# Mutating a minibinder against a VCBS repeat-containing protein

The starting design was a 77-residue minibinder that sat with one strand and one helix against its target, a VCBS repeat-containing protein from Solirubrobacterales. All structures and binding changes here were computed, and none was observed in an experiment.

Target sequence: MRLRAALLTLTAAASAAALAAPTEAPAAPSQSQQVFTRSLLDDPGTSAGIKRLLTKKIGIVDPRSGFLDVTGDGRQDALVLVTTNGAAGTVALYVFSTHGQPAGGSDTKLKVLFRLQSLYRATLRINGTALSVLEPVWAAGDDLCCPAKLRERDYRFDAKALTFRRTADHVVPFTR

Starting binder: MSKYEKLLEDIKNGKDSKITVEVNGKKYEMAVKPLENGFIEVIIKDKKGNTMIHMHALESTFSVDPTLFWLDIFLKQ

Predicted complex (target, then binder):
């Protein structure tokens, strides 16, 4: 099933493999990574666990975080992932947005519209303005590499509430 | 054709593309590379080669001006 090829773009966990790239020192963080890291550390809404991962440099803002219009307002939002270089992979998702702010002004402020901060080996799928977050579900005896199922949580932006609402939470087979 | 039109045409045709962009009177290099599943890799570097933006975008919703808007935000932080 080609859905697992889309899950292979999950290389958010395998982008930690960029830290294992032979012969190269780790690249310096981009300005965007530095800005988002600073924003997360300064935000009271960021959980203490994520702040600890970022402070200890165990977790990073993933360089492959995405610009997507998930609010439907024609402006790209930033879907910011926090990843670890260990088995936990992607552990958090944040949506930064300028939604509802004046276009092009010097007063434009970043707003965090959505936080998922307790993820484990998560993958993100985008369908228009809908977000799906997939996480492994291990049966007893499963190896860490090889879960039998995924928990899929679907979210949609609610413009009245200015946040994402969960529209589904179900378990699907992890088809190889 | 404009620099934006060439970049967008290259993206549509699955080709790597590179243009010079300007924010607040300073020039940057935007490089775009097709990825799998309708994503593109977007990298913006300053003249010294420092990476300002390294993000992914959906090809179908990608636009240059909104990305430059984000660059302006990052420069002001």
């Amino acid at each position: 099933m080609r859905l697992r090829a889309a899950l292979l773009t999950l290389t958010a966990a395998a982008s930690a493999a960029a830290l294992a790239a032979p012969t190269e020192a780790p690249a310096a963080p981009s300005q965007s990574q530095q800005v988002f890291t600073r924003s997360l550390l300064d935000d009271p809404g960021t959980s203490a666990g994520i702040k600890r991962l970022l402070t200890k440099k165990i977790g990073i803002v993933d360089p492959r975080s995405g610009f997507l219009d998930v609010t439907g307002d024609g402006r790209q939002d930033a879907l910011v992932l926090v990843t670890t270089n260990g088995a936990a992979g992607t552990v958090a998702l944040y949506v930064f947005s300028t939604h509802g702010q004046p276009a092009g002004g010097s007063d434009t402020k970043l707003k965090v519209l959505f936080r998922l901060q307790s993820l484990y080996r998560a993958t993100l799928r985008i369908n228009g303005t809908a977000l799906s977050v997939l996480e492994p579900v291990w049966a007893a005896g499963d190896d860490l590499c090889c879960p039998a199922k995924l928990r899929e949580r679907d979210y949609r932006f609610d413009a009245k509430a200015l946040t994402f609402r969960r529209t589904a939470d179900h378990v699907v087979p992890f088809t190889r | 054709m404009s620099k934006y039109e060439k970049l967008l045409e290259d993206i549509k045709n699955g080709k790597d593309s590179k243009i010079t962009v300007e924010v607040n009177g300073k020039k940057y290099e935007m490089a775009v590379k097709p990825l799998e599943n309708g994503f593109i890799e977007v990298i913006i570097k300053d003249k010294k080669g420092n990476t300002m933006i390294h993000m992914h975008a959906l090809e179908s919703t990608f636009s240059v001006d909104p990305t430059l808007f984000w660059l302006d935000i990052f420069l002001k932080q």

The binder's fourth strand and the loop before it made backbone hydrogen bonds to target Gln31, Ser32, Ser65 and Phe67. Its second helix laid Trp70, Ile73 and Phe74 against a hydrophobic patch that included target Val35, Phe36, Phe67 and Leu110.

## Step 1: N37G

N37G appeared inconsequential for predicted binding. Neither asparagine nor glycine at this binder loop position made steady contact with the target, so there was probably little to lose by removing the side chain. The starting design remained the running best.

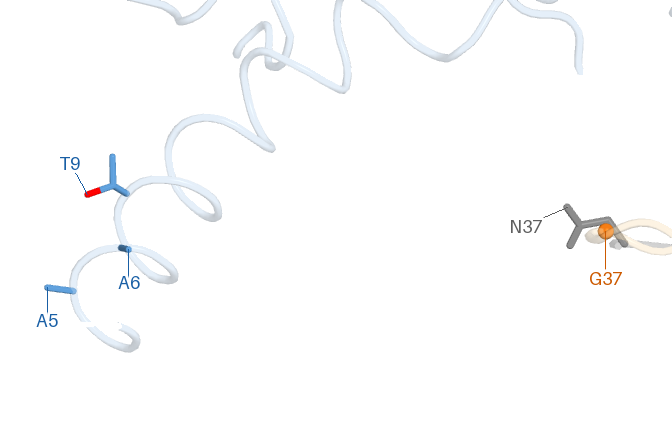
N37G near target Ala5, Ala6 and Thr9, with the old side chain gray, the new one orange and target residues blue. Here and below, any dashes link polar atoms that lie close in one sampled model; some don't hold up in repeat predictions, and the text doesn't count them.

## Step 2: W70K and Q77D

Two changes were made, W70K and Q77D, and the predicted outcome was a decline in binding. Binder Trp70 had nestled among target Phe36, Phe67, Phe96 and Leu110 and hydrogen-bonded to the backbone of target Gln76. The binder's terminal Gln77 had rested on target Val35.

The variant could not be placed reliably and was dropped. Putting a charge where an aromatic ring had filled a hydrophobic pocket is the likely problem, though neither mutation was tested alone.

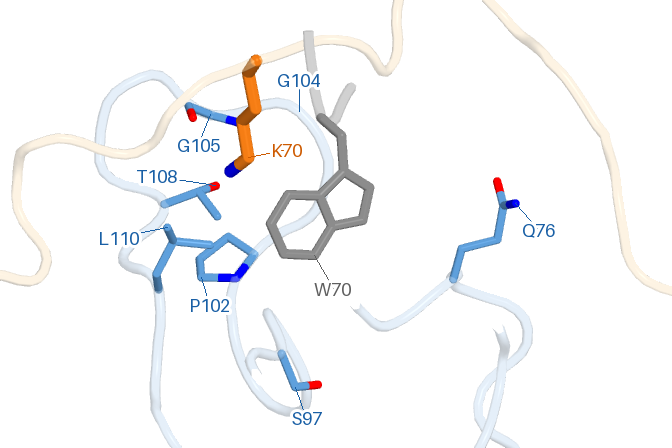
W70K overlaid on the earlier pose, with target Gln76, Ser97, Thr108 and Leu110.

## Step 3: I73T and K76S

I73T with K76S was flagged by the prediction as probably looser than the running best. On the binder helix, Ile73 had leaned on target Leu110, while Lys76 only grazed target Ser106. No dependable pose emerged, but a smaller, more polar threonine would plausibly cover the leucine less well. The pair was discarded.

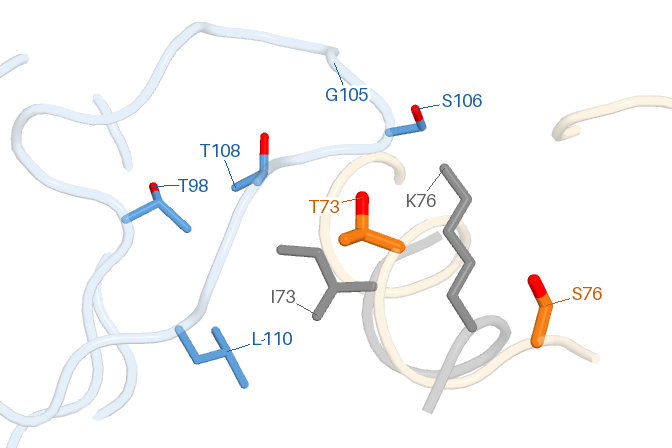
I73T and K76S overlaid on the earlier pose, with target Ser106, Thr108 and Leu110.

## Step 4: T51Y, H56Q and F74M

In the model, T51Y, H56Q and F74M appeared to leave the binder far better at binding. In the binder loop, Tyr51 added a hydrogen bond to target Glu24 and contact with target Pro26. On the strand, Gln56 kept the backbone pairing with target Ser65 and Phe67, while reaching target Leu19 and bonding to the backbones of Ala20 and Arg64. On the helix, Met74 held on to target Ser32, Val35 and Phe36 but no longer met Phe67.

Binder Lys33 also gained a salt bridge to target Glu24. Wider contact with the target's N-terminal stretch may have helped, but the gain cannot be assigned to one mutation. All three were carried forward.

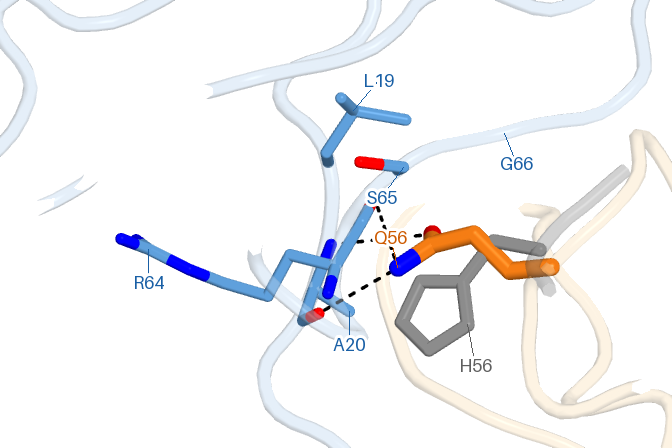
H56Q with target Leu19, Ala20, Arg64 and Ser65.

## Step 5: Q56H

When Q56H was made in this binder, predicted binding went down sharply. Binder His56 still touched target Arg64 but lost the contacts with Leu19 and Ala20 and the backbone pairing with Ser65 and Phe67. Histidine had supported that pairing in the starting design, so the trouble seemed to depend on its surroundings. Gln56 stayed.

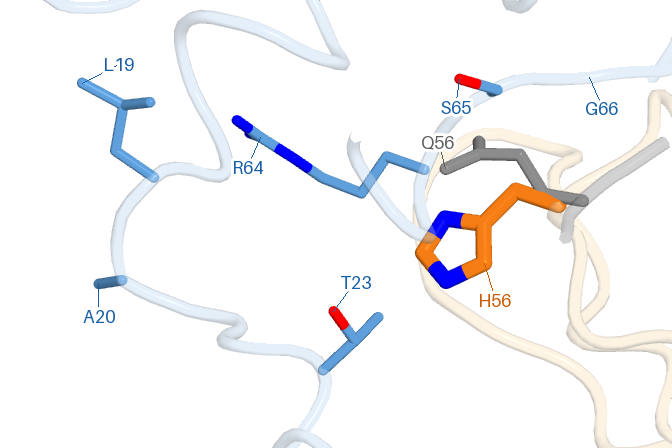
Q56H with target Leu19, Ala20, Thr23, Arg64 and Ser65.

## Step 6: F39W and I43R

F39W with I43R, both on the binder's third strand, appeared detrimental to predicted binding. Phe39 had touched target Ala17, Ala18, Leu19 and Leu68, whereas tryptophan met only Ile126. Binder Ile43 had lain against target Glu24, and arginine found no steady partner despite its complementary charge. The bulkier pair may have displaced the target's N-terminal stretch, and it was not kept.

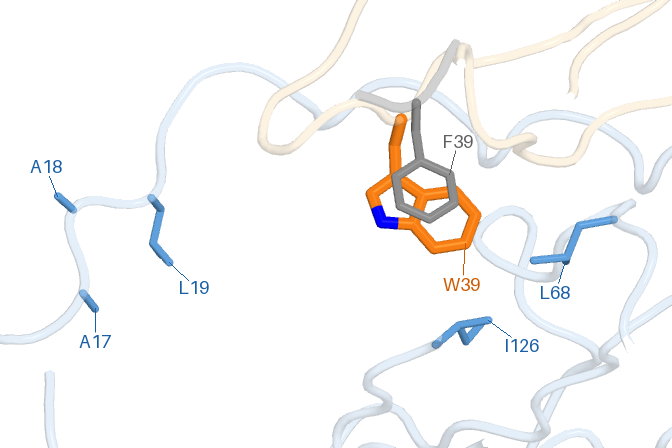
F39W with target Ala17, Ala18, Leu19, Leu68 and Ile126.

## Step 7: H54M and Q56T

The binder received H54M and Q56T, and the computed outcome was essentially no change. On the fourth strand, Met54 kept target Pro26 and Pro63, exchanged Glu24 for Arg64, and added a backbone bond to Ser65. Binder Thr56 lost glutamine's other contacts but preserved the pairing with target Ser65 and Phe67. Threonine suits strands, and gains may have offset losses. The running best was unchanged.

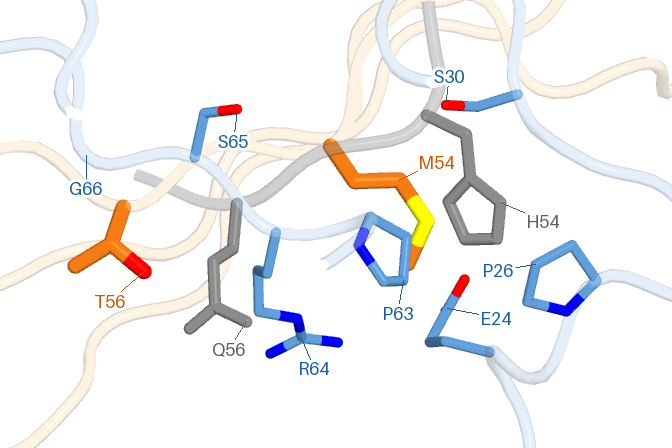
H54M and Q56T with target Glu24, Pro26, Pro63, Arg64 and Ser65.

## Step 8: Q56E and T67I

Q56E with T67I was flagged as probably far looser than the running best in the model. Binder Gln56 had bonded to the backbones of target Ala20 and Arg64, while Thr67 on the helix only brushed target Gln76. Glutamate cannot donate hydrogen bonds as glutamine can, and its charge is costly to bury. That remains a guess, since this rejected double mutant had no trustworthy pose.

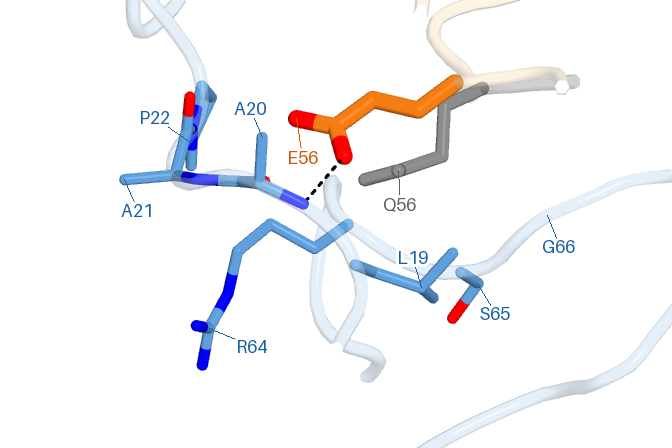
Q56E with target Leu19, Ala20, Arg64 and Ser65.

## Step 9: Y51T and Q77N

In the model, Y51T and Q77N appeared to leave the binder better at binding. Binder Thr51 gave up target Glu24 and Pro26 but kept Ser30 and the backbone bond to Gln31. At the binder's tail, Asn77 stayed on target Val35, left Leu110 and gained a hydrogen bond from its backbone to target Arg38.

Elsewhere, binder Glu41 formed a salt bridge with target Arg64. Both mutations were carried forward, and the result suggested that tyrosine's extra reach had been dispensable.

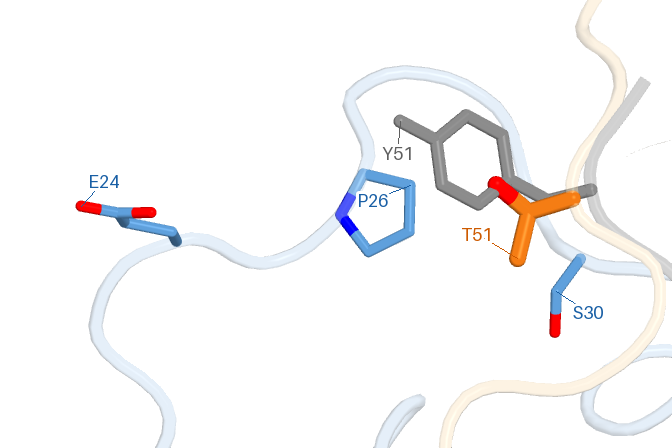
Y51T with target Glu24, Pro26 and Ser30.

## Step 10: H54E, M55E and N77Q

With H54E, M55E and N77Q, predicted binding went down steeply. Binder His54 had lain against target Arg64, Met55 had covered target Phe67, and Asn77 had bonded to target Arg38. The new contacts were too uncertain to read. Adjacent negative charges, one facing a phenylalanine, probably suited this strand poorly even with an arginine nearby. The set was dropped.

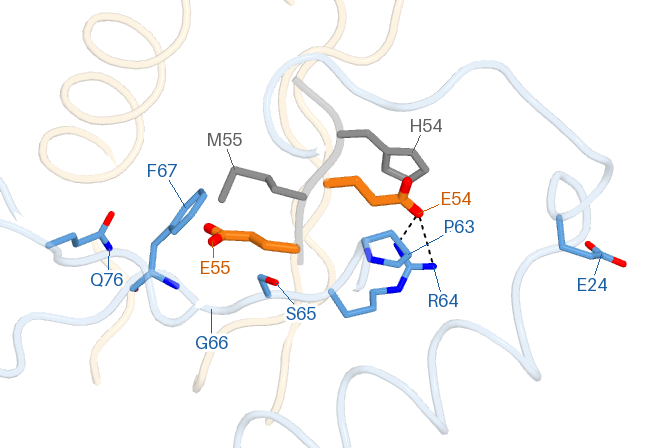
H54E and M55E with target Pro63, Arg64, Ser65 and Phe67.

## Step 11: H54S and Q56K

H54S with Q56K appeared strongly detrimental to modelled binding. Both binder positions kept their backbone hydrogen bonds, but both lost contact with target Arg64, and position 56 also lost target Leu19. Serine may have been too short, and lysine may have been repelled by the arginine. Backbone pairing alone seemed insufficient, and neither mutation was kept.

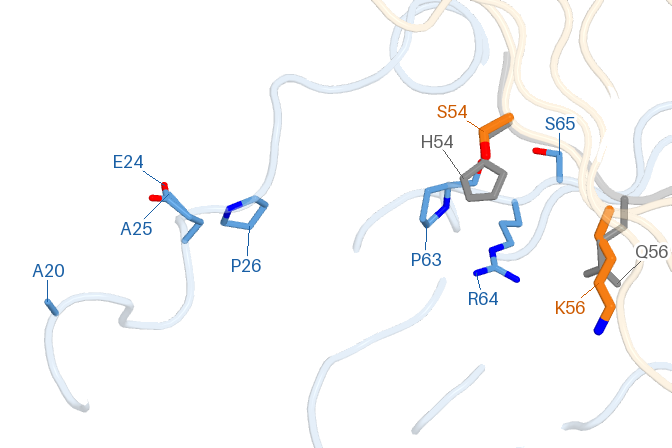
Q56K and H54S with target Ala20, Pro63, Arg64 and Ser65.

## Step 12: F69K

One change was made, F69K, and the predicted outcome was an improvement. On the binder helix, Phe69 had rested against target Thr98, Gly104 and Thr108, whereas lysine only skimmed target Ala103. These contacts do not explain the gain. Possibly a flexible, charged side chain better suited this polar target loop, which includes Asp107. Lys69 joined the running best.

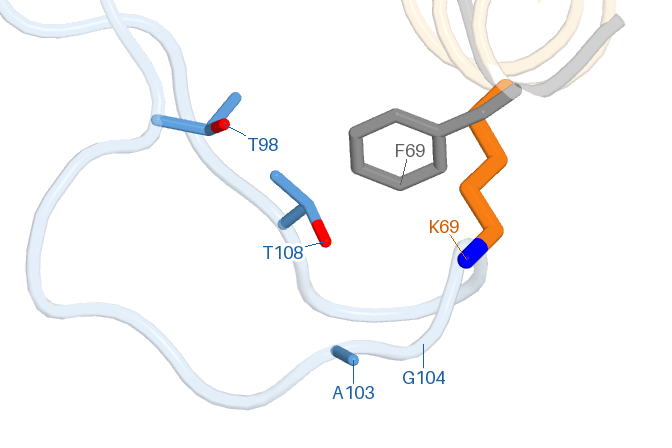
F69K with target Thr98, Ala103, Gly104 and Thr108.

## Step 13: E41K, H54F and Q56N

The prediction flagged E41K, H54F and Q56N together as probably far looser than the running best. All three binder positions had been near target Arg64, with Glu41 making only slight contact and His54 and Gln56 lying against it. The model settled on no reliable arrangement. Reversing a charge beside the arginine while reshaping the paired strand could have been responsible, and the set was discarded.

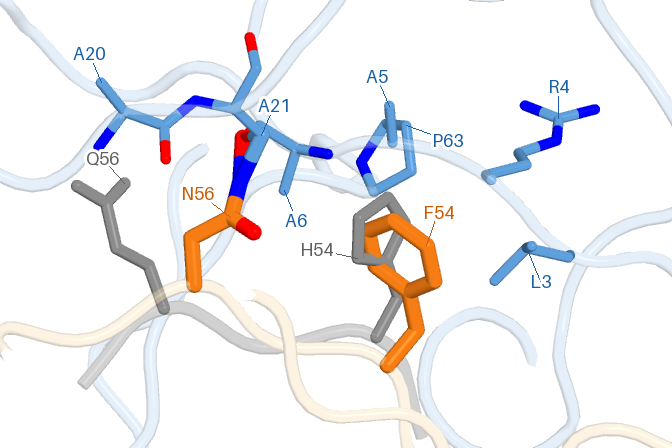
Q56N and H54F with target Leu3, Arg4, Ala20 and Pro63.

## Step 14: Q56H and M74F

In the model, Q56H and M74F appeared to leave the binder far worse at binding. Binder Gln56 had paired with target Ser65 and Phe67, and Met74 had fitted against target Ser32, Val35, Phe36 and Leu110. Although both mutations restored starting residues, the variant had no convincing pose. A rigid ring may have fitted less easily than methionine, but histidine could also have contributed. The running best stood.

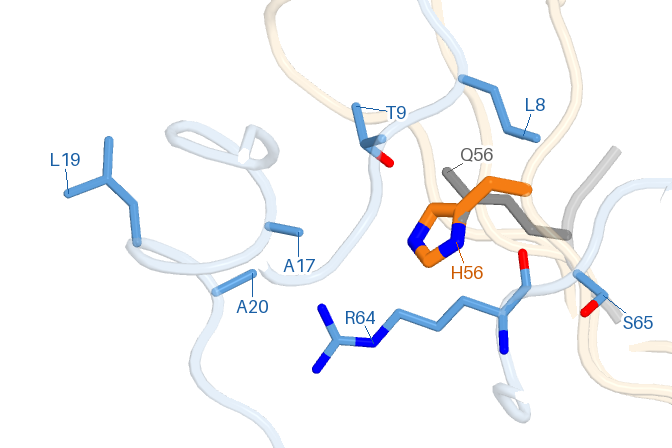
Q56H with target Ala17, Leu19, Ala20, Arg64 and Ser65.

## Step 15: M74Q

When M74Q alone was made, predicted binding went down heavily. No reliable pose was found, but glutamine is close to methionine in length, which points to polarity as the cause. An amide facing target Val35, Phe36 and Leu110 would shed water without gaining good hydrogen-bond partners. Binder Met74 was retained.

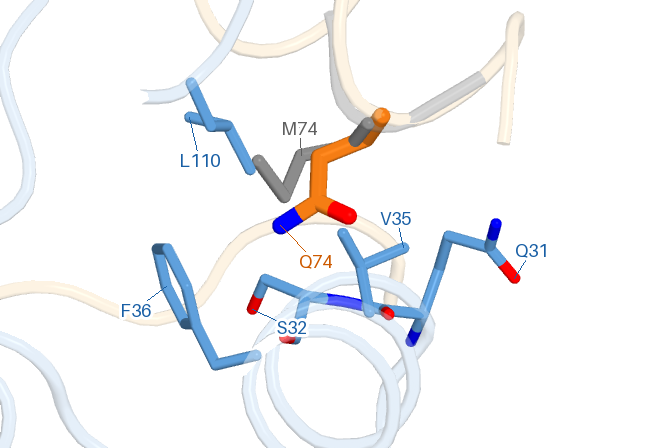
M74Q overlaid on the earlier pose, with target Ser32, Val35, Phe36 and Leu110.

## Step 16: M52K and I53V

M52K with I53V appeared severely detrimental to predicted binding. On the binder strand, Lys52 still lay against target Gln31 and added a hydrogen bond to it, but lost one of its bonds to target Ser32. Position 53 made only glancing contact before and after.

Binder His54 lost its backbone pairing with target Ser65 and bonded to Ser32 instead. These modest changes do not readily explain so large a drop. The pair was rejected.

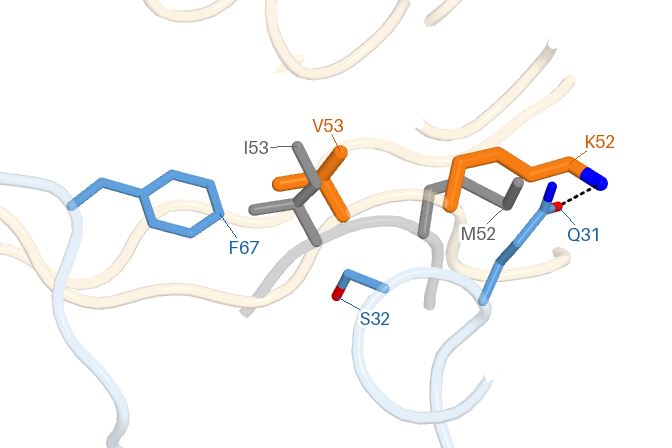
M52K and I53V with target Gln31, Ser32 and Phe67.

## Step 17: Q56H and P66G

Q56H and P66G were introduced, and the computed outcome was an improvement. Binder His56 made the same contacts as glutamine, with target Arg64, Ser65 and Phe67. On the helix, Pro66 had pressed against target Gln76, which glycine hardly reached.

The pose shifted, bringing binder Ile53 onto target Phe67 and moving binder His54 from target Arg64 and Ser65 to Pro63 and Ser32. Removing the rigid proline may have let the binder settle in a way that accommodated histidine, although P66G was never tested alone. Both mutations were kept.

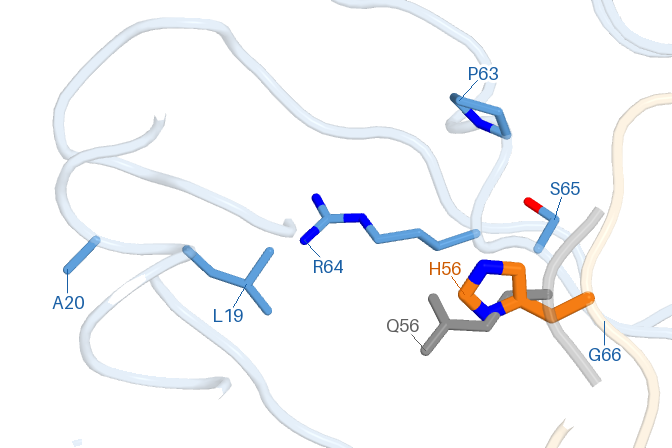
Q56H with target Pro63, Arg64, Ser65 and Gly66.

## The overall best design

The design from step 17 was the overall best, with a confidently modelled interface and far better predicted binding than the start. Positions 51 and 56 had returned to their original residues, leaving P66G, F69K, F74M and Q77N as the net mutations.

Final binder: MSKYEKLLEDIKNGKDSKITVEVNGKKYEMAVKPLENGFIEVIIKDKKGNTMIHMHALESTFSVDGTLKWLDIMLKN

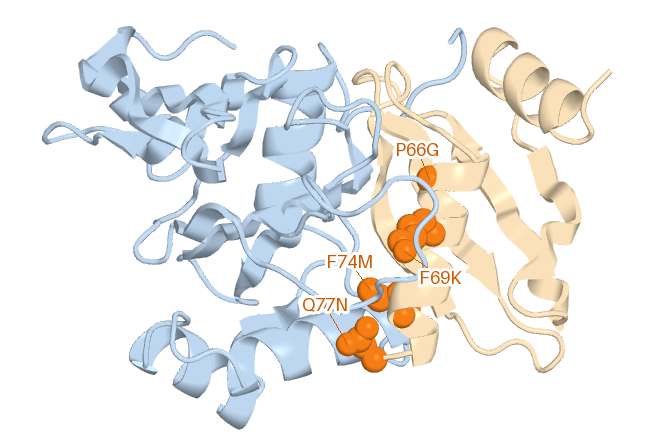
The final complex, with the target pale blue, the binder pale orange and side chains that differ from the start as orange spheres.

## What this target wants from a binder

The predictions favored a binder segment spanning positions 51 to 58 whose backbone paired with target Gln31, Ser32, Ser65 and Phe67. Hydrophobic residues at binder positions 53 and 55 covered target Phe67, and uncharged residues at 54 and 56 lay along target Pro63 and Arg64. Whether glutamine or histidine served at 56 depended on the rest of the binder, and threonine was tolerated alongside Met54. Every variant that put lysine or glutamate into this strand fared far worse, though each carried other mutations too.

On the helix, the predictions favored keeping Trp70, Ile73 and Met74 against the patch formed by target Val35, Phe36, Phe67 and Leu110. Polar replacements there are best avoided, with the cleanest evidence at position 74. At the rim, lysine was preferred over phenylalanine at binder position 69, and in the final model it bonded to the backbones of target Gly105 and Asp107. Binder Gly66 and Asn77 were also favored, each as part of a pair. Overall, the modelled preference was for an uncharged pairing strand, a hydrophobic helix face and polar side chains at the edge.